Researcher: The target is an ABM domain-containing protein.

Target sequence: MLTVIATLSSENSDAERLLTELENLQQSSRQEVGCLRYELSVKNDAEQTTYLVSEQWASNEHFEAHKNAPHFKAFGDAVGAFITSTNIDVYKTIG

Starting binder sequence: MEELVREIREELRRYKPKRGRGFVEFLLQFYEIYEDGEEAEEFLEYVLSFVRKLVAAEERRRR

Computed backbone of the complex, before any changes:
Amino acid sequence: MLTVIATLSSENSDAERLLTELENLQQSSRQEVGCLRYELSVKNDAEQTTYLVSEQWASNEHFEAHKNAPHFKAFGDAVGAFITSTNIDVYKTIG
Amino acid sequence: MEELVREIREELRRYKPKRGRGFVEFLLQFYEIYEDGEEAEEFLEYVLSFVRKLVAAEERRRR
């Protein structure tokens, strides 16, 4: 079982559009086999907005399939150019 | 697959797009998690396609 923590940032002027597409991605991702949790959080600074995506997947195989899902690619096509920085960390879930 | 990663990095180095490169780096991190998976090549082809779209948009703006 995997825990995935991803952060995505944009300029404040792009934040509403990024949120709309993150919500679409969340809804579609929650329908994937093996998606156990897909939560959005937000942090605002004076200059940028950062979204935190907290995910839990049943296996490596399920998470690997997620990266090739049509809804993940649609997300990237819609807002990828607005994203200024990202990070992703993958953990083995122990509790 | 090393060839695809090299091509992606070369396009980024040559054109240095100011917006969207953060997402490209995210996609490359995603790839590195599953570098030996059977679907890794398909994913890198997607990444290269996205990078080429960024480059084409940048070139169109500068011309």

Modeller: All structures and effects on binding here are computed estimates, untested by experiment.

Researcher: The binder's Phe30, in helix 2, rests against the target's Phe63, Lys67 and Phe72. How would affinity compare with Phe30Trp?

Modeller: It is predicted to be higher, and this candidate becomes the baseline. Tryptophan keeps those partners and adds the target's His66 and Ile88, so its larger ring probably covers this patch more fully.

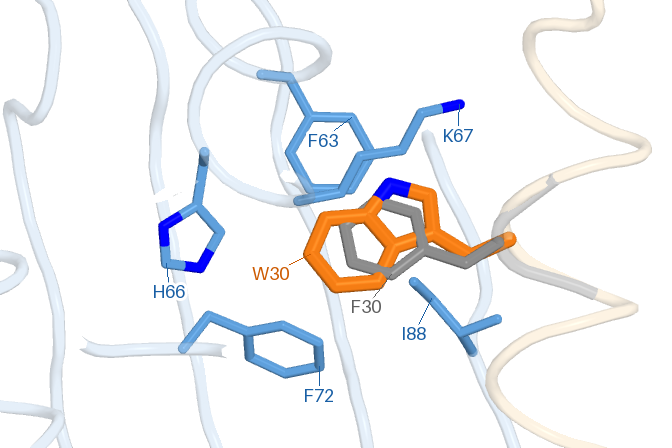
Phe30Trp, with the old side chain gray, the new one orange, and target Phe63, His66, Lys67, Phe72 and Ile88 blue. Here and below, any dashes link polar atoms that lie close in one sampled model; a bond that most other predictions lack is treated as absent in the text.

Researcher: In binder helix 3, Glu39 lies near the target's like-charged Glu64 and makes a backbone hydrogen bond with its Asn68. In which direction does Glu39Leu push binding?

Modeller: Predicted binding stays put, as does the baseline. Leucine leans on target Asn68, and removing the charge apparently gains little.

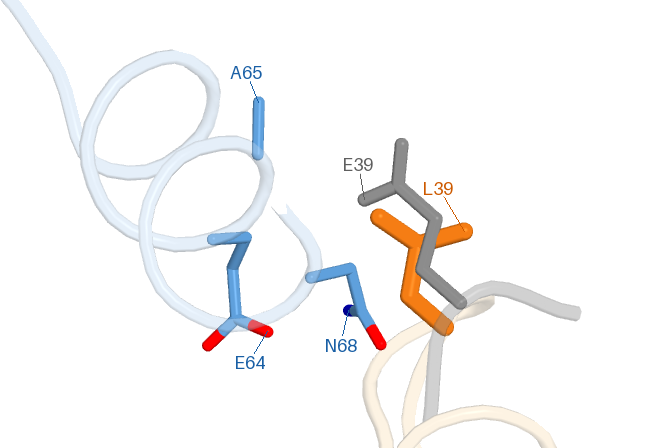
Glu39Leu beside target Glu64, Ala65 and Asn68.

Researcher: Does Glu39Ser, replacing that same glutamate, strengthen or weaken binding?

Modeller: Neither, by prediction, so glutamate stays. Serine hydrogen-bonds to target Lys67 and Asn68, but this position seems to accept quite different side chains equally.

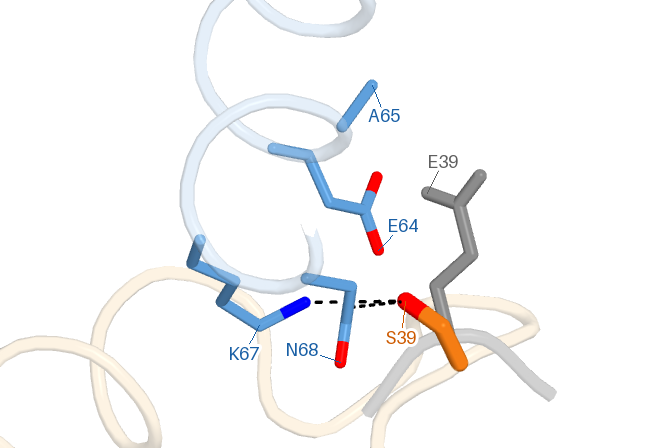
Glu39Ser with target Glu64, Lys67 and Asn68.

Researcher: Binder Glu25 grazes target Thr86, while binder Glu42 touches target Asn68 and forms a salt bridge with target Lys73. How would a candidate with both Glu25Asp and Glu42Asp compare?

Modeller: Its computed affinity is comparable, and neither change is kept. The binder's Asp25 still grazes target Thr86, while its shorter Asp42 loses the bridge and only brushes target Asn68. That suggests the bridge is dispensable here.

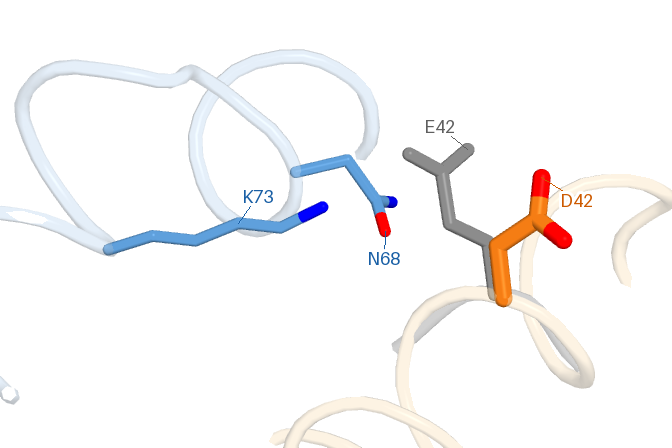
Glu42Asp near target Asn68 and Lys73.

Researcher: Where does Glu25Asn alone, at that light contact with target Thr86, move binding?

Modeller: Essentially nowhere in the model, so the baseline holds. Asparagine skims the same threonine, probably too lightly for the lost charge to matter.

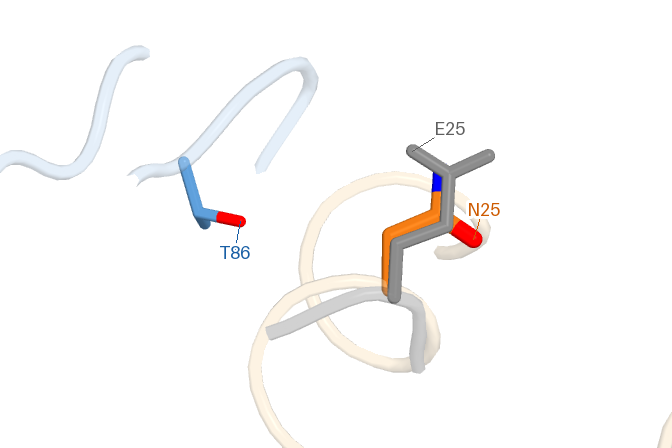
Glu25Asn next to target Thr86.

Researcher: Binder Phe43 lies against target Lys67, with a backbone hydrogen bond to target Asn68. Does Phe43Glu strengthen or weaken binding?

Modeller: It is predicted to weaken it, so phenylalanine stays. Glutamate hardly reaches target Asn68, binder Glu39 loses its bond to that residue, and binder Phe23 loses contact with target Phe72. The ring likely supplies nonpolar packing that also seats its neighbours.

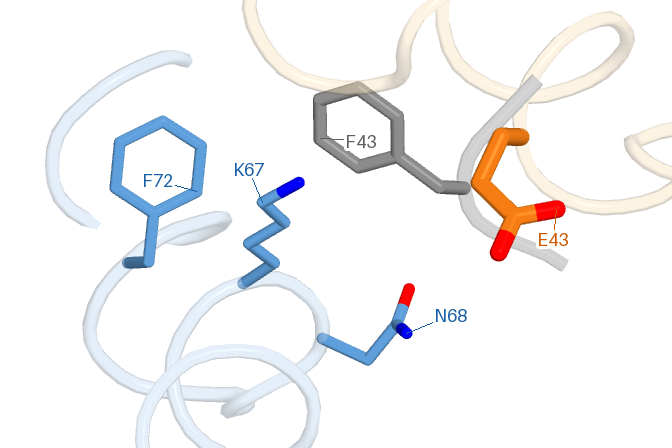
Phe43Glu among target Lys67, Asn68 and Phe72.

Researcher: Ile33, in binder helix 2, contacts target Ile88 and Val90. Imagine the baseline with only Ile33Pro. How would its affinity compare?

Modeller: Expected affinity is lower, and the change is dropped. This candidate cannot be placed reliably on the target, so its contacts are unknown. Proline lacks a backbone amide hydrogen and may distort the helix.

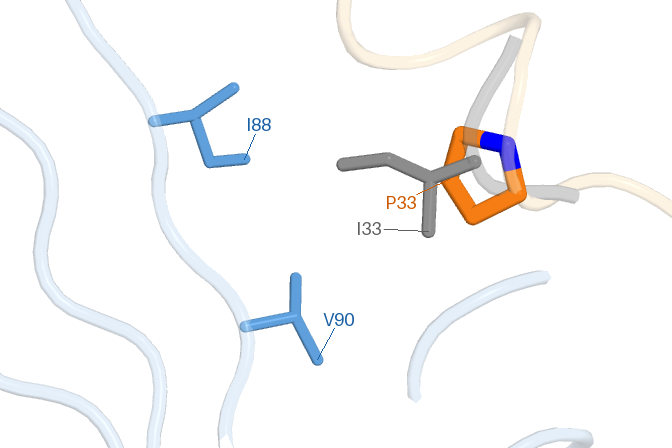
Ile33Pro, laid onto the baseline's pose, with target Ile88 and Val90.

Researcher: Gly20, in a binder loop, hydrogen-bonds backbone to backbone with target Ala81. Which way does Gly20Trp push binding?

Modeller: Sharply downward in the prediction, so glycine remains. No dependable binding arrangement emerges. This close backbone approach may need glycine's small size or flexibility.

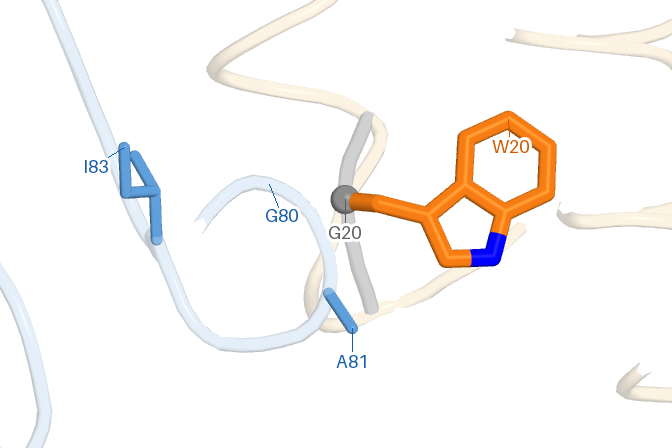
Gly20Trp near target Gly80, Ala81 and Ile83.

Researcher: Leu27, in binder helix 2, sits against target Phe72. Does Leu27Tyr strengthen or weaken binding?

Modeller: It is predicted to weaken it greatly, and leucine stays. The candidate's placement is uncertain, but a long ring with a polar tip may not fit the space leucine occupies.

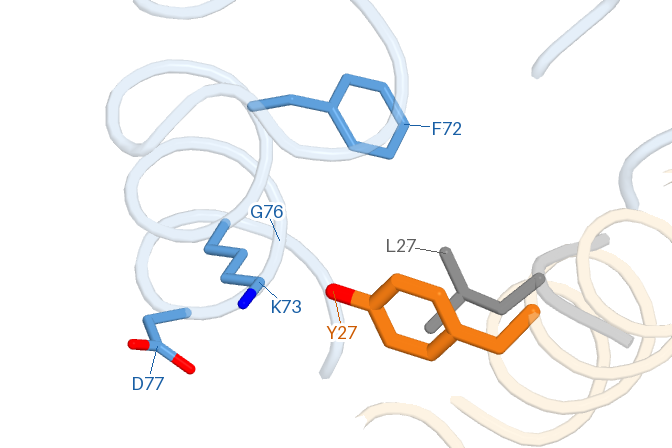
Leu27Tyr with target Phe72, Lys73, Gly76 and Asp77.

Researcher: Binder Trp30 touches target Phe63, His66, Lys67, Phe72 and Ile88, and binder Ile33 touches target Ile88 and Val90. How would affinity compare with Trp30Leu and Ile33Tyr together?

Modeller: Modelled affinity is much higher, and both enter the baseline. Leucine contacts target Lys67, Phe72 and Ile88, with a backbone hydrogen bond to that lysine, while tyrosine rests on target Val90. Binder Phe26 gains the target's Ala6 and Leu8, giving up its contact with target Phe72 and its backbone bond to target Thr86. Redistributing bulk along the helix may let it settle better against the target's strands, though neither change can be credited alone.

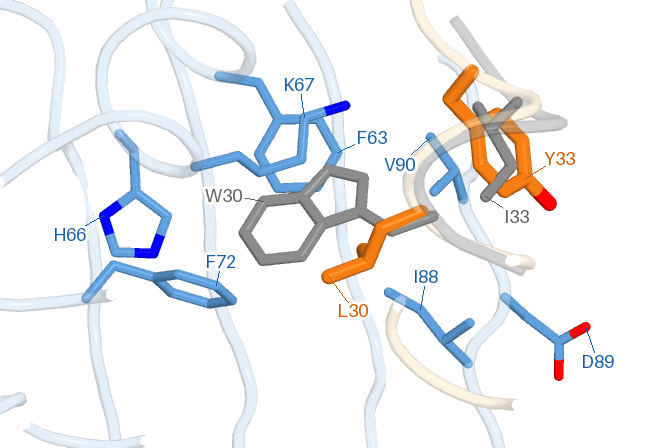
Trp30Leu and Ile33Tyr with target Phe63, Lys67, Phe72, Ile88 and Val90.

Researcher: Binder Leu27 still meets target Phe72. In which direction does Leu27Ile move binding?

Modeller: Steeply downward, as computed, so it is not adopted. There is no trustworthy placement from which to read contacts. Isoleucine matches leucine in size but branches nearer the backbone, so together with the tyrosine result, this suggests shape matters here.

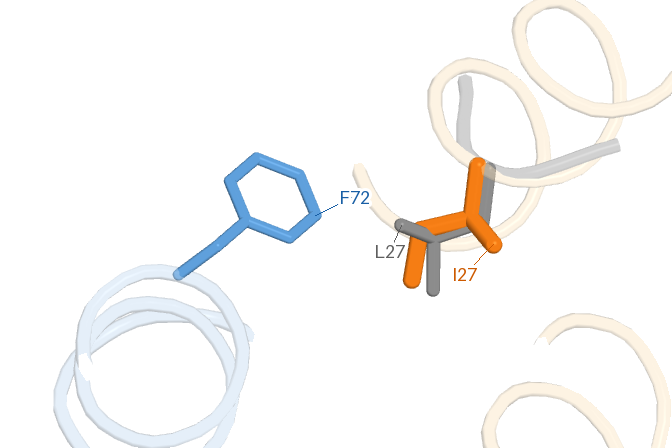
Leu27Ile beside target Phe72.

Researcher: The binder's loop residue Arg19 now rests on target Ala81. Does Arg19Lys strengthen or weaken binding?

Modeller: Neither; predicted binding is about the same, and arginine stays. Lysine touches the same alanine, which either long, positive side chain can presumably do.

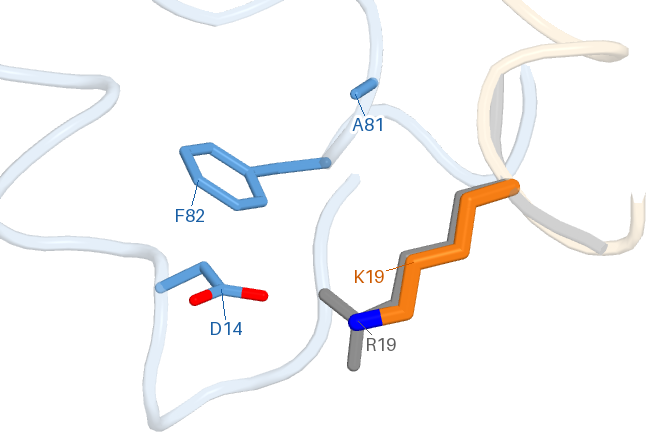
Arg19Lys with target Asp14, Ala81 and Phe82.

Researcher: Lys53, in binder helix 3, forms a salt bridge with target Asp77. How would a Lys53Arg candidate compare?

Modeller: Its expected affinity is roughly unchanged, so the baseline stands. Arginine keeps the bridge, binder Tyr46 gains a hydrogen bond to the same aspartate, and binder Phe50 loses contact with target Gly76. Either positive residue seems to serve.

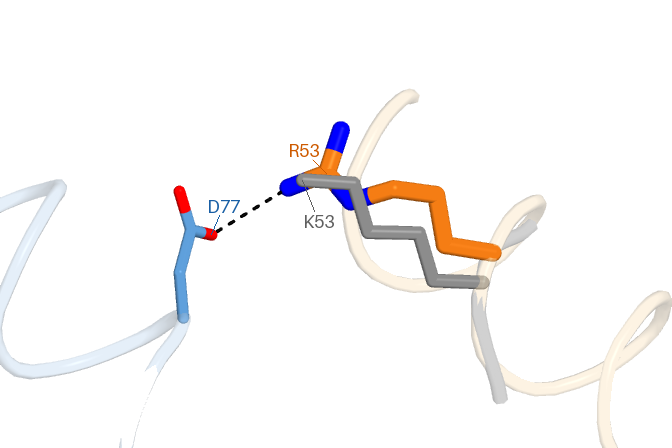
Lys53Arg beside target Asp77.

Researcher: Gly22, in binder helix 2, makes a backbone hydrogen bond with target Thr86. Which way does Gly22Ala push binding?

Modeller: Upward in the prediction, and it joins the baseline. Alanine keeps the bond and adds contact with target Thr84. Its methyl group probably fills a small gap and may also steady the helix.

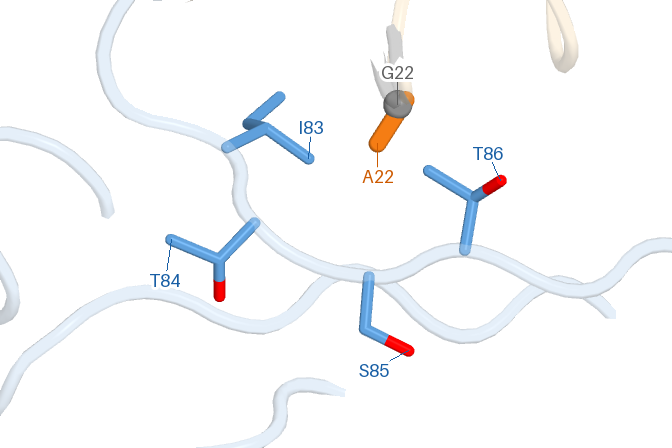
Gly22Ala alongside target Ile83, Thr84, Ser85 and Thr86.

Researcher: Next door, binder Phe23 nestles against target Phe75, Gly76, Gly80 and Ile83. Does Phe23Val strengthen or weaken binding?

Modeller: It is predicted to weaken it severely, so phenylalanine is retained. Valine reaches only target Gly80 and Ile83, and nearby contacts shift. The target's glycines likely leave a hollow on its helix that a ring fills and valine cannot.

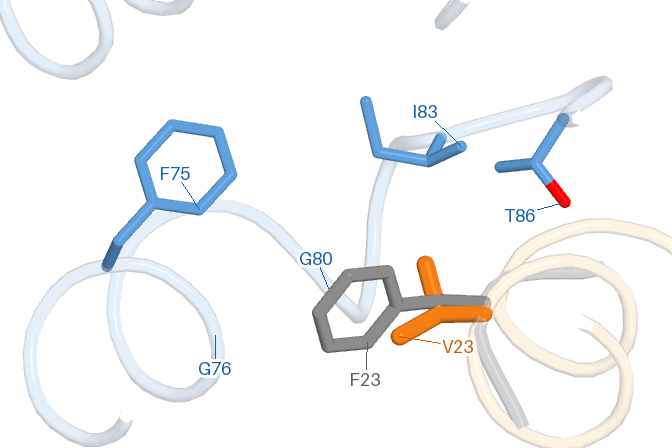
Phe23Val among target Phe75, Gly76, Gly80 and Ile83.

Researcher: Binder Glu39 now has both a backbone and a side-chain hydrogen bond with target Asn68. How would affinity compare with Glu39Leu on this baseline?

Modeller: It is computed to be comparable, and glutamate stays. Leucine keeps the backbone bond and lies against that asparagine, while binder Asp36 comes near the like-charged target Glu64. The position again looks tolerant.

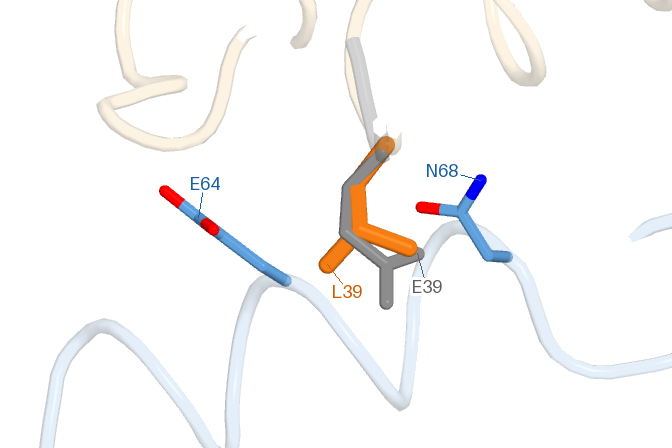
Glu39Leu near target Glu64 and Asn68.

Researcher: In this baseline, binder Arg19 only brushes target Asp14, Ala81 and Phe82. Where does Arg19Lys move binding?

Modeller: Predicted binding stays about level, so the change is left out. Lysine just skims target Ala81, and both residues are probably too peripheral for the swap to count.

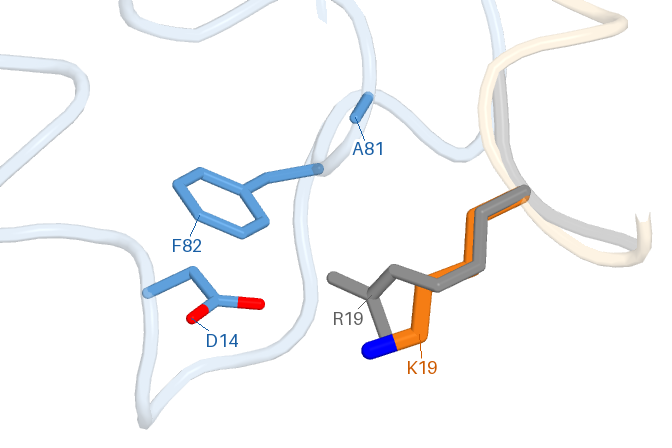
Arg19Lys beside target Asp14, Ala81 and Phe82.

Researcher: Which candidate ranks highest overall?

Modeller: The one carrying Gly22Ala, Phe30Leu and Ile33Tyr relative to the start, with position 30 passing through tryptophan. It is predicted to bind far better than the starting binder, and its interface is modelled with confidence.

Final binder sequence: MEELVREIREELRRYKPKRGRAFVEFLLQLYEYYEDGEEAEEFLEYVLSFVRKLVAAEERRRR

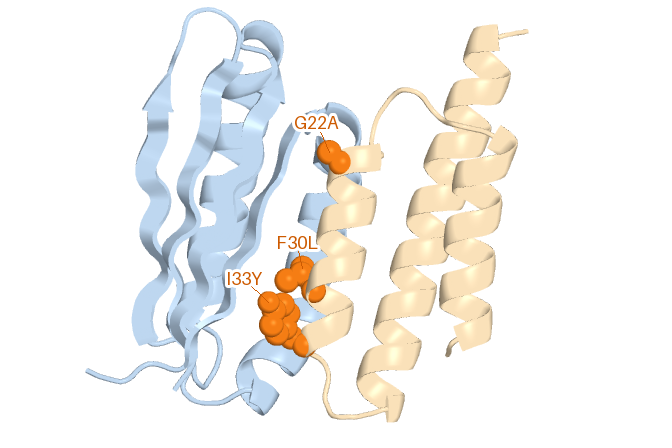
The whole final complex, with the target pale blue, the binder pale orange and side chains that differ from the start as orange spheres.

Researcher: What does this target want from a binder?

Modeller: The predictions favor a closely fitted, largely nonpolar face on binder helix 2. That means a ring at 23 over the target's Gly76 and Gly80, leucine at 27 against its Phe72, and alanine at 22 beside its Thr84. They also favor binder Leu30 and Tyr33 as a pair, spanning the target from Lys67 to Val90. Binder Phe26 covers target Ala6, Leu8, Thr86 and Ile88, though no candidate varies it.

On binder helix 3, they favor phenylalanine over glutamate at 43, against target Lys67 and Phe72, and accept lysine or arginine at 53, opposite target Asp77. Binder positions 19, 25, 39 and 42 tolerate the changes considered, without predicted gain. The things to avoid in the binder are bulk at Gly20, proline at 33, a small side chain at 23, a negative charge at 43, and reshaping Leu27, even to isoleucine.